# Side-chain edits in a minibinder against a bacterial four-helix bundle protein

The target, a bacterial four-helix bundle protein: MLRIYDVVLKMIAGLATIAEQIERRDSDLARQMRRAAASVALNTAEGMGNTAGHKRQRYQTALGSAREVMACVDVAKAMRYVTDVDADTVDHLDHVIATLVRLVRPGA

The starting design, a 66-residue minibinder: MSERERIAVAEVFLLNMTSAEEIARLGPGAKKMIRFSVSNLEELFGGNPEVREISREKREALRDAE

Here is the predicted structure of the unmutated complex.
């Protein structure tokens, strides 16, 4: 069974390649996406290792960052900085978002 | 690329995006995961000079508990 953190790392591995493609055209967007991706990992790890009161807050921050990653990818596609986005990477990003949504729900 | 190698790529990415100052201020959960990432990279690529430098830098940033 994969822990959510393992899926986050798989997502980031794919995003590293996408960020390189974006950086050739728009270094600010690439930086924004890289920082959001790192935030997903760090806040997910904090949620996993913290008390119940801080868990949801950390997962909520991670979720916001994951949605920001998705937005950066969407902008990159709209601007045509990238043409083929790796499907496995998108699948991992979707998985991360779905899992974090569950983790921030009351009683989840 | 193997799953272990894919994870290592992500770990290098994470360490490069997280400064030593930021690591020092992380909470215990994230510090533990950073320490795990450093150990994993050392195990897989400890002979690589760039990995050795990243590992040394990040271990210095990870404070021992007092």
């Amino acid at each position: 069974m994969l822990r959510i953190y393992d899926v986050v790392l798989k997502m980031i591995a794919g995003l590293a390649t996408i960020a390189e493609q974006i950086e050739r055209r728009d270094s600010d967007l690439a930086r924004q996406m890289r920082r959001a991706a790192a935030s997903v990992a760090l806040n997910t790890a904090e949620g996993m290792g913290n008390t119940a009161g801080h868990k949801r807050q950390r997962y909520q921050t991670a979720l916001g960052s994951a949605r920001e990653v998705m937005a950066c990818v969407d902008v990159a596609k709209a601007m045509r900085y990238v043409t083929d986005v790796d499907a496995d990477t998108v699948d991992h990003l979707d998985h991360v978002i779905a899992t974090l949504v569950r983790l921030v729900r009351p009683g989840a | 690329m193997s799953e272990r190698e894919r994870i290592a790529v992500a770990e290098v990415f994470l360490l490069n995006m997280t400064s030593a100052e930021e690591i020092a201020r992380l909470g215990p959960g994230a510090k533990k995961m950073i320490r795990f990432s450093v150990s994993n990279l050392e195990e897989l690529f400890g002979g690589n000079p760039e990995v050795r430098e990243i590992s040394r830098e990040k271990r210095e940033a990870l404070r021992d508990a007092e």

The site spans two helical stretches of the target. One contributes Tyr5, Leu9, Lys10, Ile12, Ala13 and Ala16, and the other Arg34, Arg35, Ala37, Ala38, Ala41, Leu42, Ala45, Glu46 and Gly49. The binder lays its first helix across this alanine-rich surface, while a loop and its third helix reach target Tyr5, Leu42, Ala45 and Glu46. All structures and binding outcomes here are computational estimates, and none has been measured.

## Trial 1: Ala30→Ile

Binder Ala30, in the third helix, rests against target Glu46 and forms a backbone hydrogen bond to it. With isoleucine, predicted binding is much weaker than for the starting design, which is retained. The variant cannot be placed reliably on the target. A branched side chain probably prevents the close approach that the hydrogen bond needs.

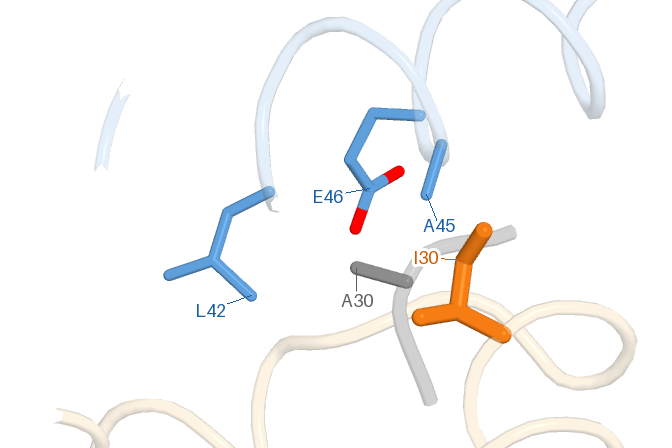
Ala30→Ile near target Leu42, Ala45 and Glu46, with the old side chain in gray, the new one in orange and target residues in blue. Dashes in these pictures mark polar contacts in a single prediction; the text follows the consensus of the predictions, so the two can differ.

## Trial 2: Met17→Leu

Binder Met17, in the first helix, lies against target Arg34, Arg35 and Ala38. Leucine reduces predicted binding and is dropped. No dependable binding mode emerges. Both residues are hydrophobic, but leucine's forked end may fit less easily beside the arginines than flexible methionine does.

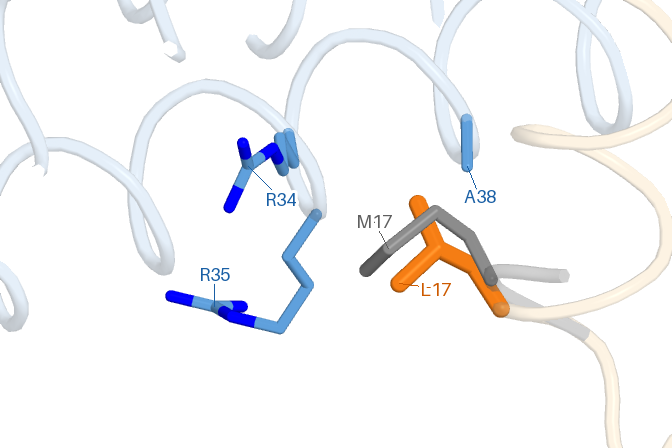
Met17→Leu beside target Arg34, Arg35 and Ala38.

## Trial 3: Thr18→Val + Phe36→Asp

Binder Thr18, in a loop, only grazes target Leu42, and binder Phe36, in the third helix, has no lasting target contact. Predicted binding improves, and both edits are carried forward.

Val18 now packs against target Leu42, although binder Arg6 loses its contact with target Ala13, and binder Ile34 its contact with Leu42. Replacing a hydroxyl with a methyl plausibly suits the neighboring leucine, while aspartate may suit a position facing solvent. Their contributions cannot be separated.

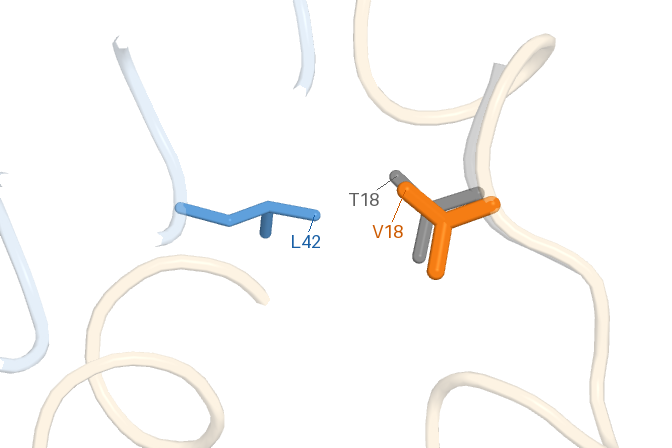
Thr18→Val next to target Leu42.

## Trial 4: Leu14→Tyr + Glu22→Phe

Binder Leu14, in the first helix, sits among target Ile12, Ala38 and Ala41. Binder Glu22, in the second helix, forms a salt bridge with target Arg35. The pair of edits is expected to hurt binding badly and is discarded. The complex has no well-defined arrangement. Tyrosine may crowd a nonpolar patch and phenylalanine cannot form the salt bridge, so either could be responsible.

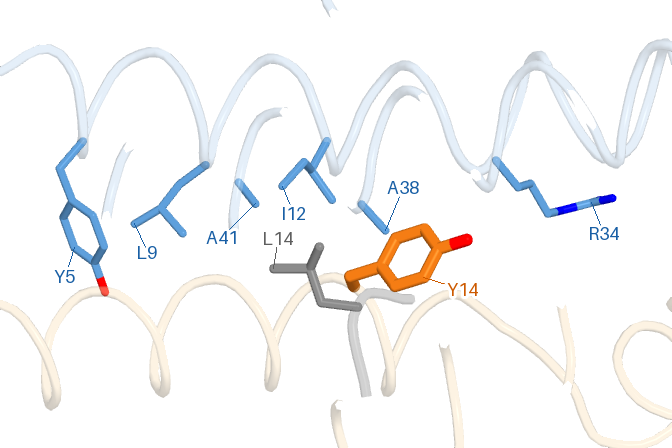
Leu14→Tyr among target Ile12, Ala38, Ala41 and their neighbors.

## Trial 5: Met17→Val

In the best design so far, binder Met17 touches target Arg34, Arg35 and Ala38, with a backbone hydrogen bond to Arg35. Predicted binding is stronger with valine, which is adopted.

Val17 packs against the same residues, and binder Val9 gains a contact with target Ala13. Given the earlier result with leucine, shape seems to matter more than hydrophobicity alone. Valine keeps its bulk near the backbone, which may let the helices sit closer.

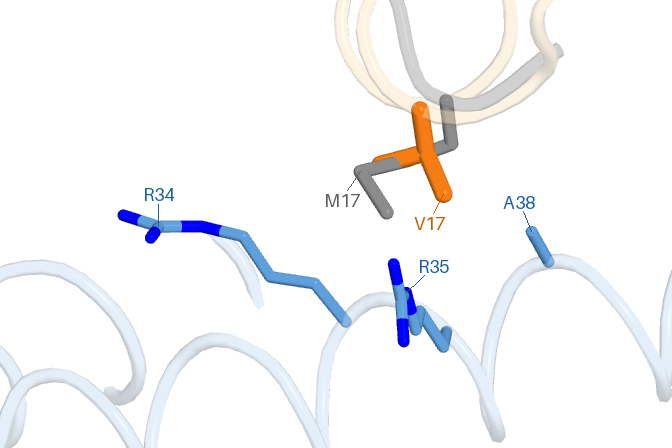
Met17→Val with target Arg34, Arg35 and Ala38.

## Trial 6: Leu14→Met

This edit changes binder Leu14 alone, where it meets target Ile12, Ala38 and Ala41. Predicted binding is sharply reduced, so leucine stays. Met14 only brushes target Tyr5, Ala38, Ala41 and Leu42. The unbranched chain apparently fails to fill the space that leucine occupies over the alanines.

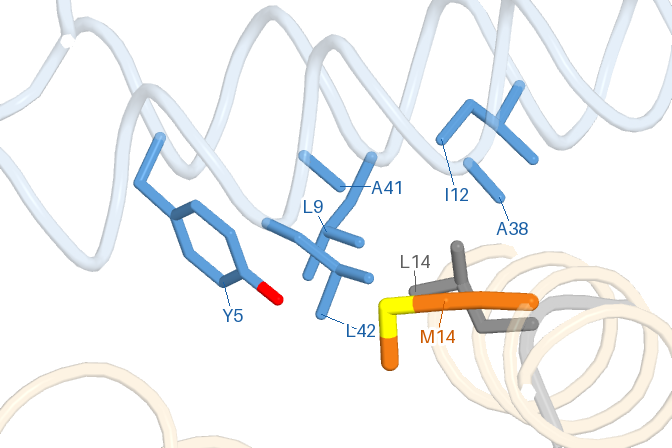
Leu14→Met amid target Tyr5, Leu9, Ile12, Ala38, Ala41 and Leu42.

## Trial 7: Glu3→Tyr

Binder Glu3, early in the first helix, forms a salt bridge with target Lys10. Tyrosine leaves predicted binding essentially unchanged and is not kept. Tyr3 leans on Lys10, and binder Ile7 picks up a contact with target Leu9. The added packing may roughly offset the lost charge pair.

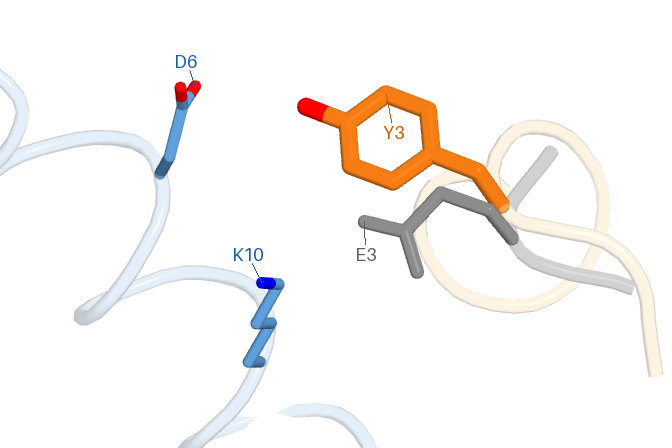
Glu3→Tyr near target Asp6 and Lys10.

## Trial 8: Ala10→Met

Binder Ala10, midway along the first helix, nestles against target Leu9, Ile12 and Ala13. Predicted binding is far weaker with methionine, and alanine is retained. The variant has no trustworthy placement. A methyl group likely fills the available room, so that a longer side chain pushes the helices apart.

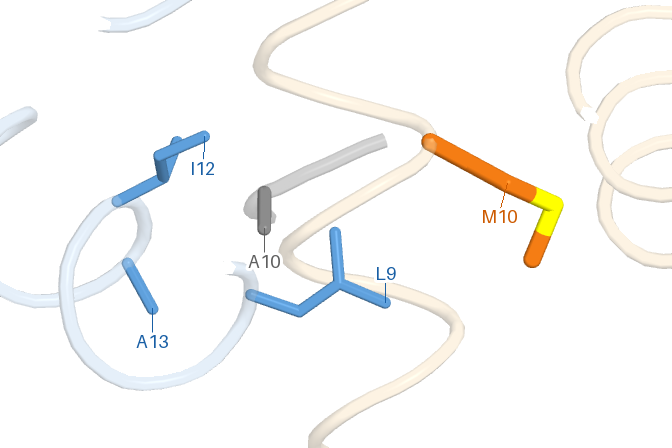
Ala10→Met, overlaid on the earlier design's pose, with target Leu9, Ile12 and Ala13.

## Trial 9: Phe13→Ile + Val17→Ala

Binder Phe13, in the first helix, bridges both target stretches through Ile12, Ala16, Arg34 and Ala37. Binder Val17 covers target Arg34, Arg35 and Ala38. Together the edits greatly reduce predicted binding, and neither is kept. The new contacts are too uncertain to describe. Both side chains shrink, probably removing nonpolar packing, but the share due to each is unknown.

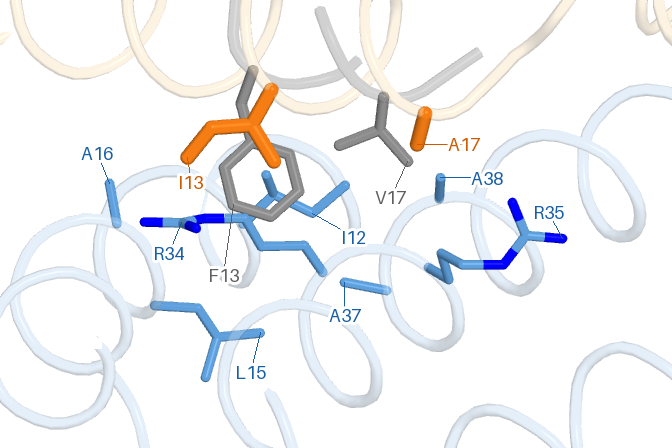
Phe13→Ile + Val17→Ala facing target Ile12, Ala16, Arg34, Arg35, Ala37 and Ala38.

## Trial 10: Arg6→Gly + Phe13→Tyr

In the best design so far, Arg6 of the binder's first helix again touches target Ala13, while binder Phe13 contacts target Ile12, Ala16, Arg34 and Ala37. Much weaker binding is predicted for this pair, which is set aside. No convincing complex is obtained. Glycine may destabilize the helix, the tyrosine hydroxyl may be buried without a partner, or both.

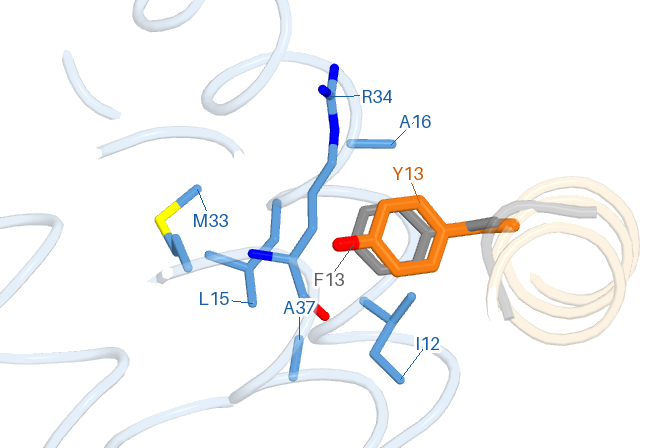
Phe13→Tyr with target Ile12, Ala16, Arg34, Ala37 and nearby residues.

## Trial 11: Arg6→Gln

Binder Arg6, resting on target Ala13, is now changed alone. Glutamine is expected to help binding and is carried forward.

Gln6 makes only glancing contact with target Leu9 and Ala13, while binder Glu3 adds packing against target Lys10. Glutamine suits a helix, and removing a positive charge near Lys10 may favor that lysine's pairing with Glu3.

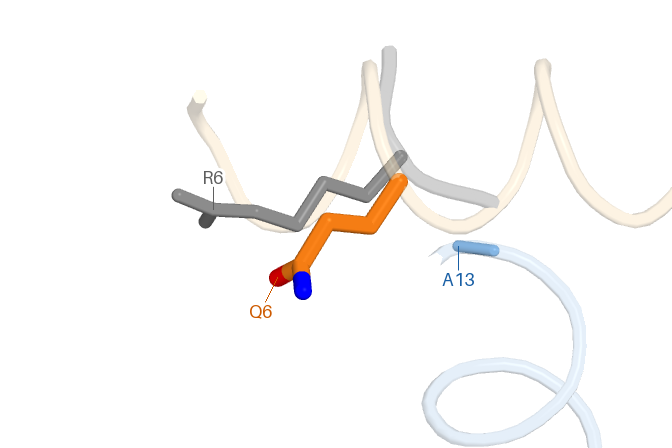
Arg6→Gln beside target Ala13.

## Trial 12: Ser37→Ala

Binder Ser37, in the third helix, just reaches target Tyr5. Predicted binding is about the same with alanine, so serine remains. Ala37 has no consistent target contact, suggesting that the serine's marginal one contributes little.

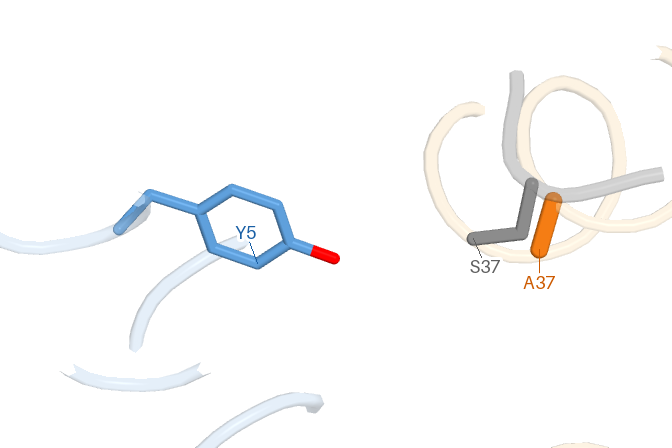
Ser37→Ala near target Tyr5.

## Trial 13: Val17→Phe

Binder Val17 contacts target Arg34, Arg35 and Ala38, and here forms a backbone hydrogen bond to Arg35. Phenylalanine weakens predicted binding severely, and valine stays.

Phe17 still touches Arg35 and Ala38 but loses Arg34 and the hydrogen bond. Binder Phe13 loses target Ala16, although binder Gly27 gains a backbone hydrogen bond to target Glu46. The ring may lever the first helix out of position, consistent with a spot that tolerates little bulk far from the backbone.

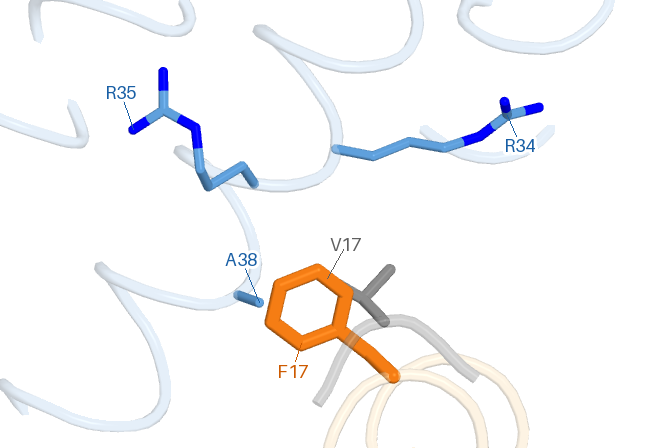
Val17→Phe against target Arg34, Arg35 and Ala38.

## Trial 14: Glu53→Arg

Binder Glu53, in the fourth helix, has no persistent target contact. Reversing its charge leaves predicted binding practically unchanged, and glutamate is retained. Arg53 does not engage the target either and is probably too distant to matter.

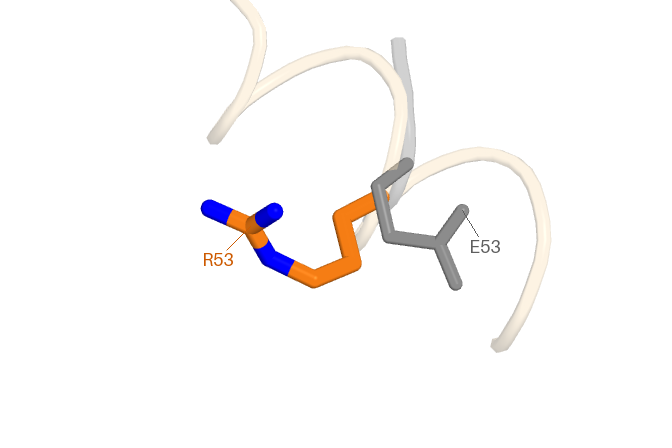
Glu53→Arg, with no target residue close enough to draw.

## Trial 15: Leu44→Asn

Binder Leu44, in the third helix, makes no regular contact with the target. Predicted binding is improved, and asparagine joins the best design so far. Asn44 also stays clear of the target, so the contacts do not explain the gain.

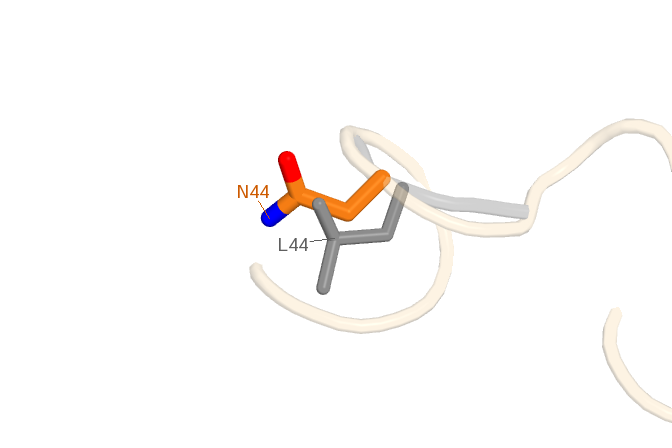
Leu44→Asn, with no target residue within drawing range.

## Trial 16: Asn16→Lys + Met33→Ala

Binder Asn16, in the first helix, has no stable target contact, whereas binder Met33, in the third, lies on target Tyr5, Leu42 and Ala45. The combination strengthens predicted binding, and both edits are kept.

Lys16 remains off the interface, and Ala33 touches only Tyr5. Binder Leu14 trades its contact with target Ile12 for one with Leu42. A smaller residue at position 33 may let the binder settle differently, or lysine may stabilize the first helix better than asparagine. Neither edit is tested alone.

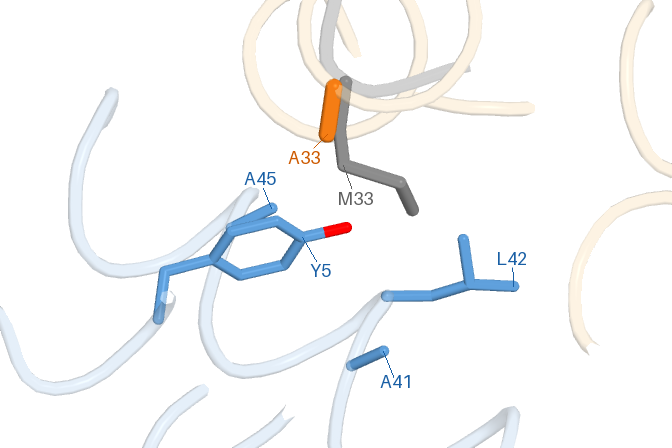
Met33→Ala with target Tyr5, Ala41, Leu42 and Ala45.

## Trial 17: Glu60→Lys

Binder Glu60, in the fourth helix, lies away from the interface. Predicted binding holds about level with lysine, so the edit is not adopted. Lys60 finds no steady partner on the target, which likely explains why its charge makes little difference.

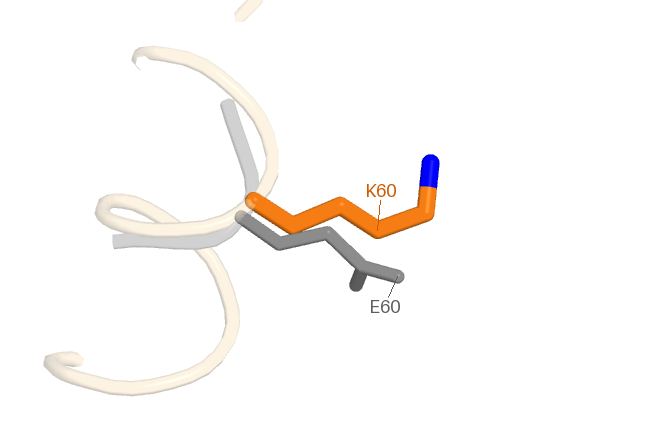
Glu60→Lys, with no target residue near enough to show.

## The final design

The best design overall comes from trial 16: MSEREQIAVAEVFLLKVVSAEEIARLGPGAKKAIRDSVSNLEENFGGNPEVREISREKREALRDAE

It carries Arg6→Gln + Asn16→Lys + Met17→Val + Thr18→Val + Met33→Ala + Phe36→Asp + Leu44→Asn. Its predicted binding is much stronger than that of the starting design, and its interface is modelled with confidence.

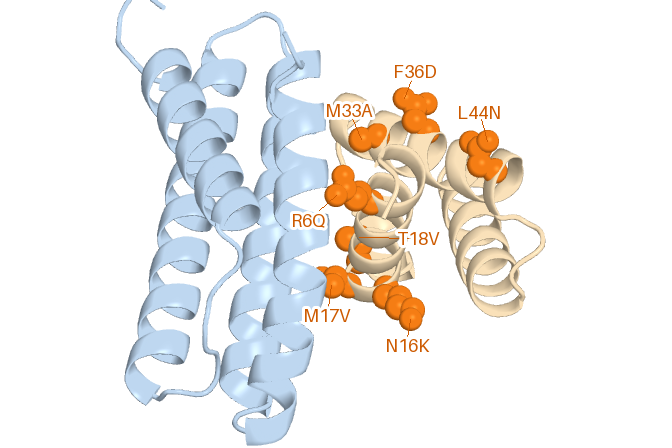
The final complex, with the target in pale blue, the binder in pale orange and side chains that differ from the start as orange spheres.

## What this target wants from a binder

The predictions favor a closely fitted nonpolar face on the binder's first helix, carried by positions 10, 13, 14 and 17. Small Ala10 fits against target Leu9, Ile12 and Ala13, and the ring of Phe13 spans both target stretches, although it is only edited alongside other residues. Branched Leu14 covers target Ala38, Ala41 and Leu42. Compact Val17 is the most favored residue tried against target Arg34, Arg35 and Ala38.

Beside this core, nonpolar binder Val18, Leu26, Ala30 and Ile34 surround target Leu42, and binder Ala33 meets target Tyr5. Small binder residues Gly29 and Ala30 form backbone hydrogen bonds to target Glu46. At the edges, binder Glu3 and Glu22 pair with target Lys10 and Arg35, though tyrosine serves about as well at position 3. Glutamine is favored over arginine at binder position 6 and, away from the interface, asparagine over leucine at 44.

The predictions argue against larger side chains at binder positions 10 and 30, methionine at 14, and leucine or phenylalanine at 17, while the charge reversals on the fourth helix offer no gain. On this alanine-rich surface, they favor matching each side chain's size and shape to the available room over adding hydrophobic bulk.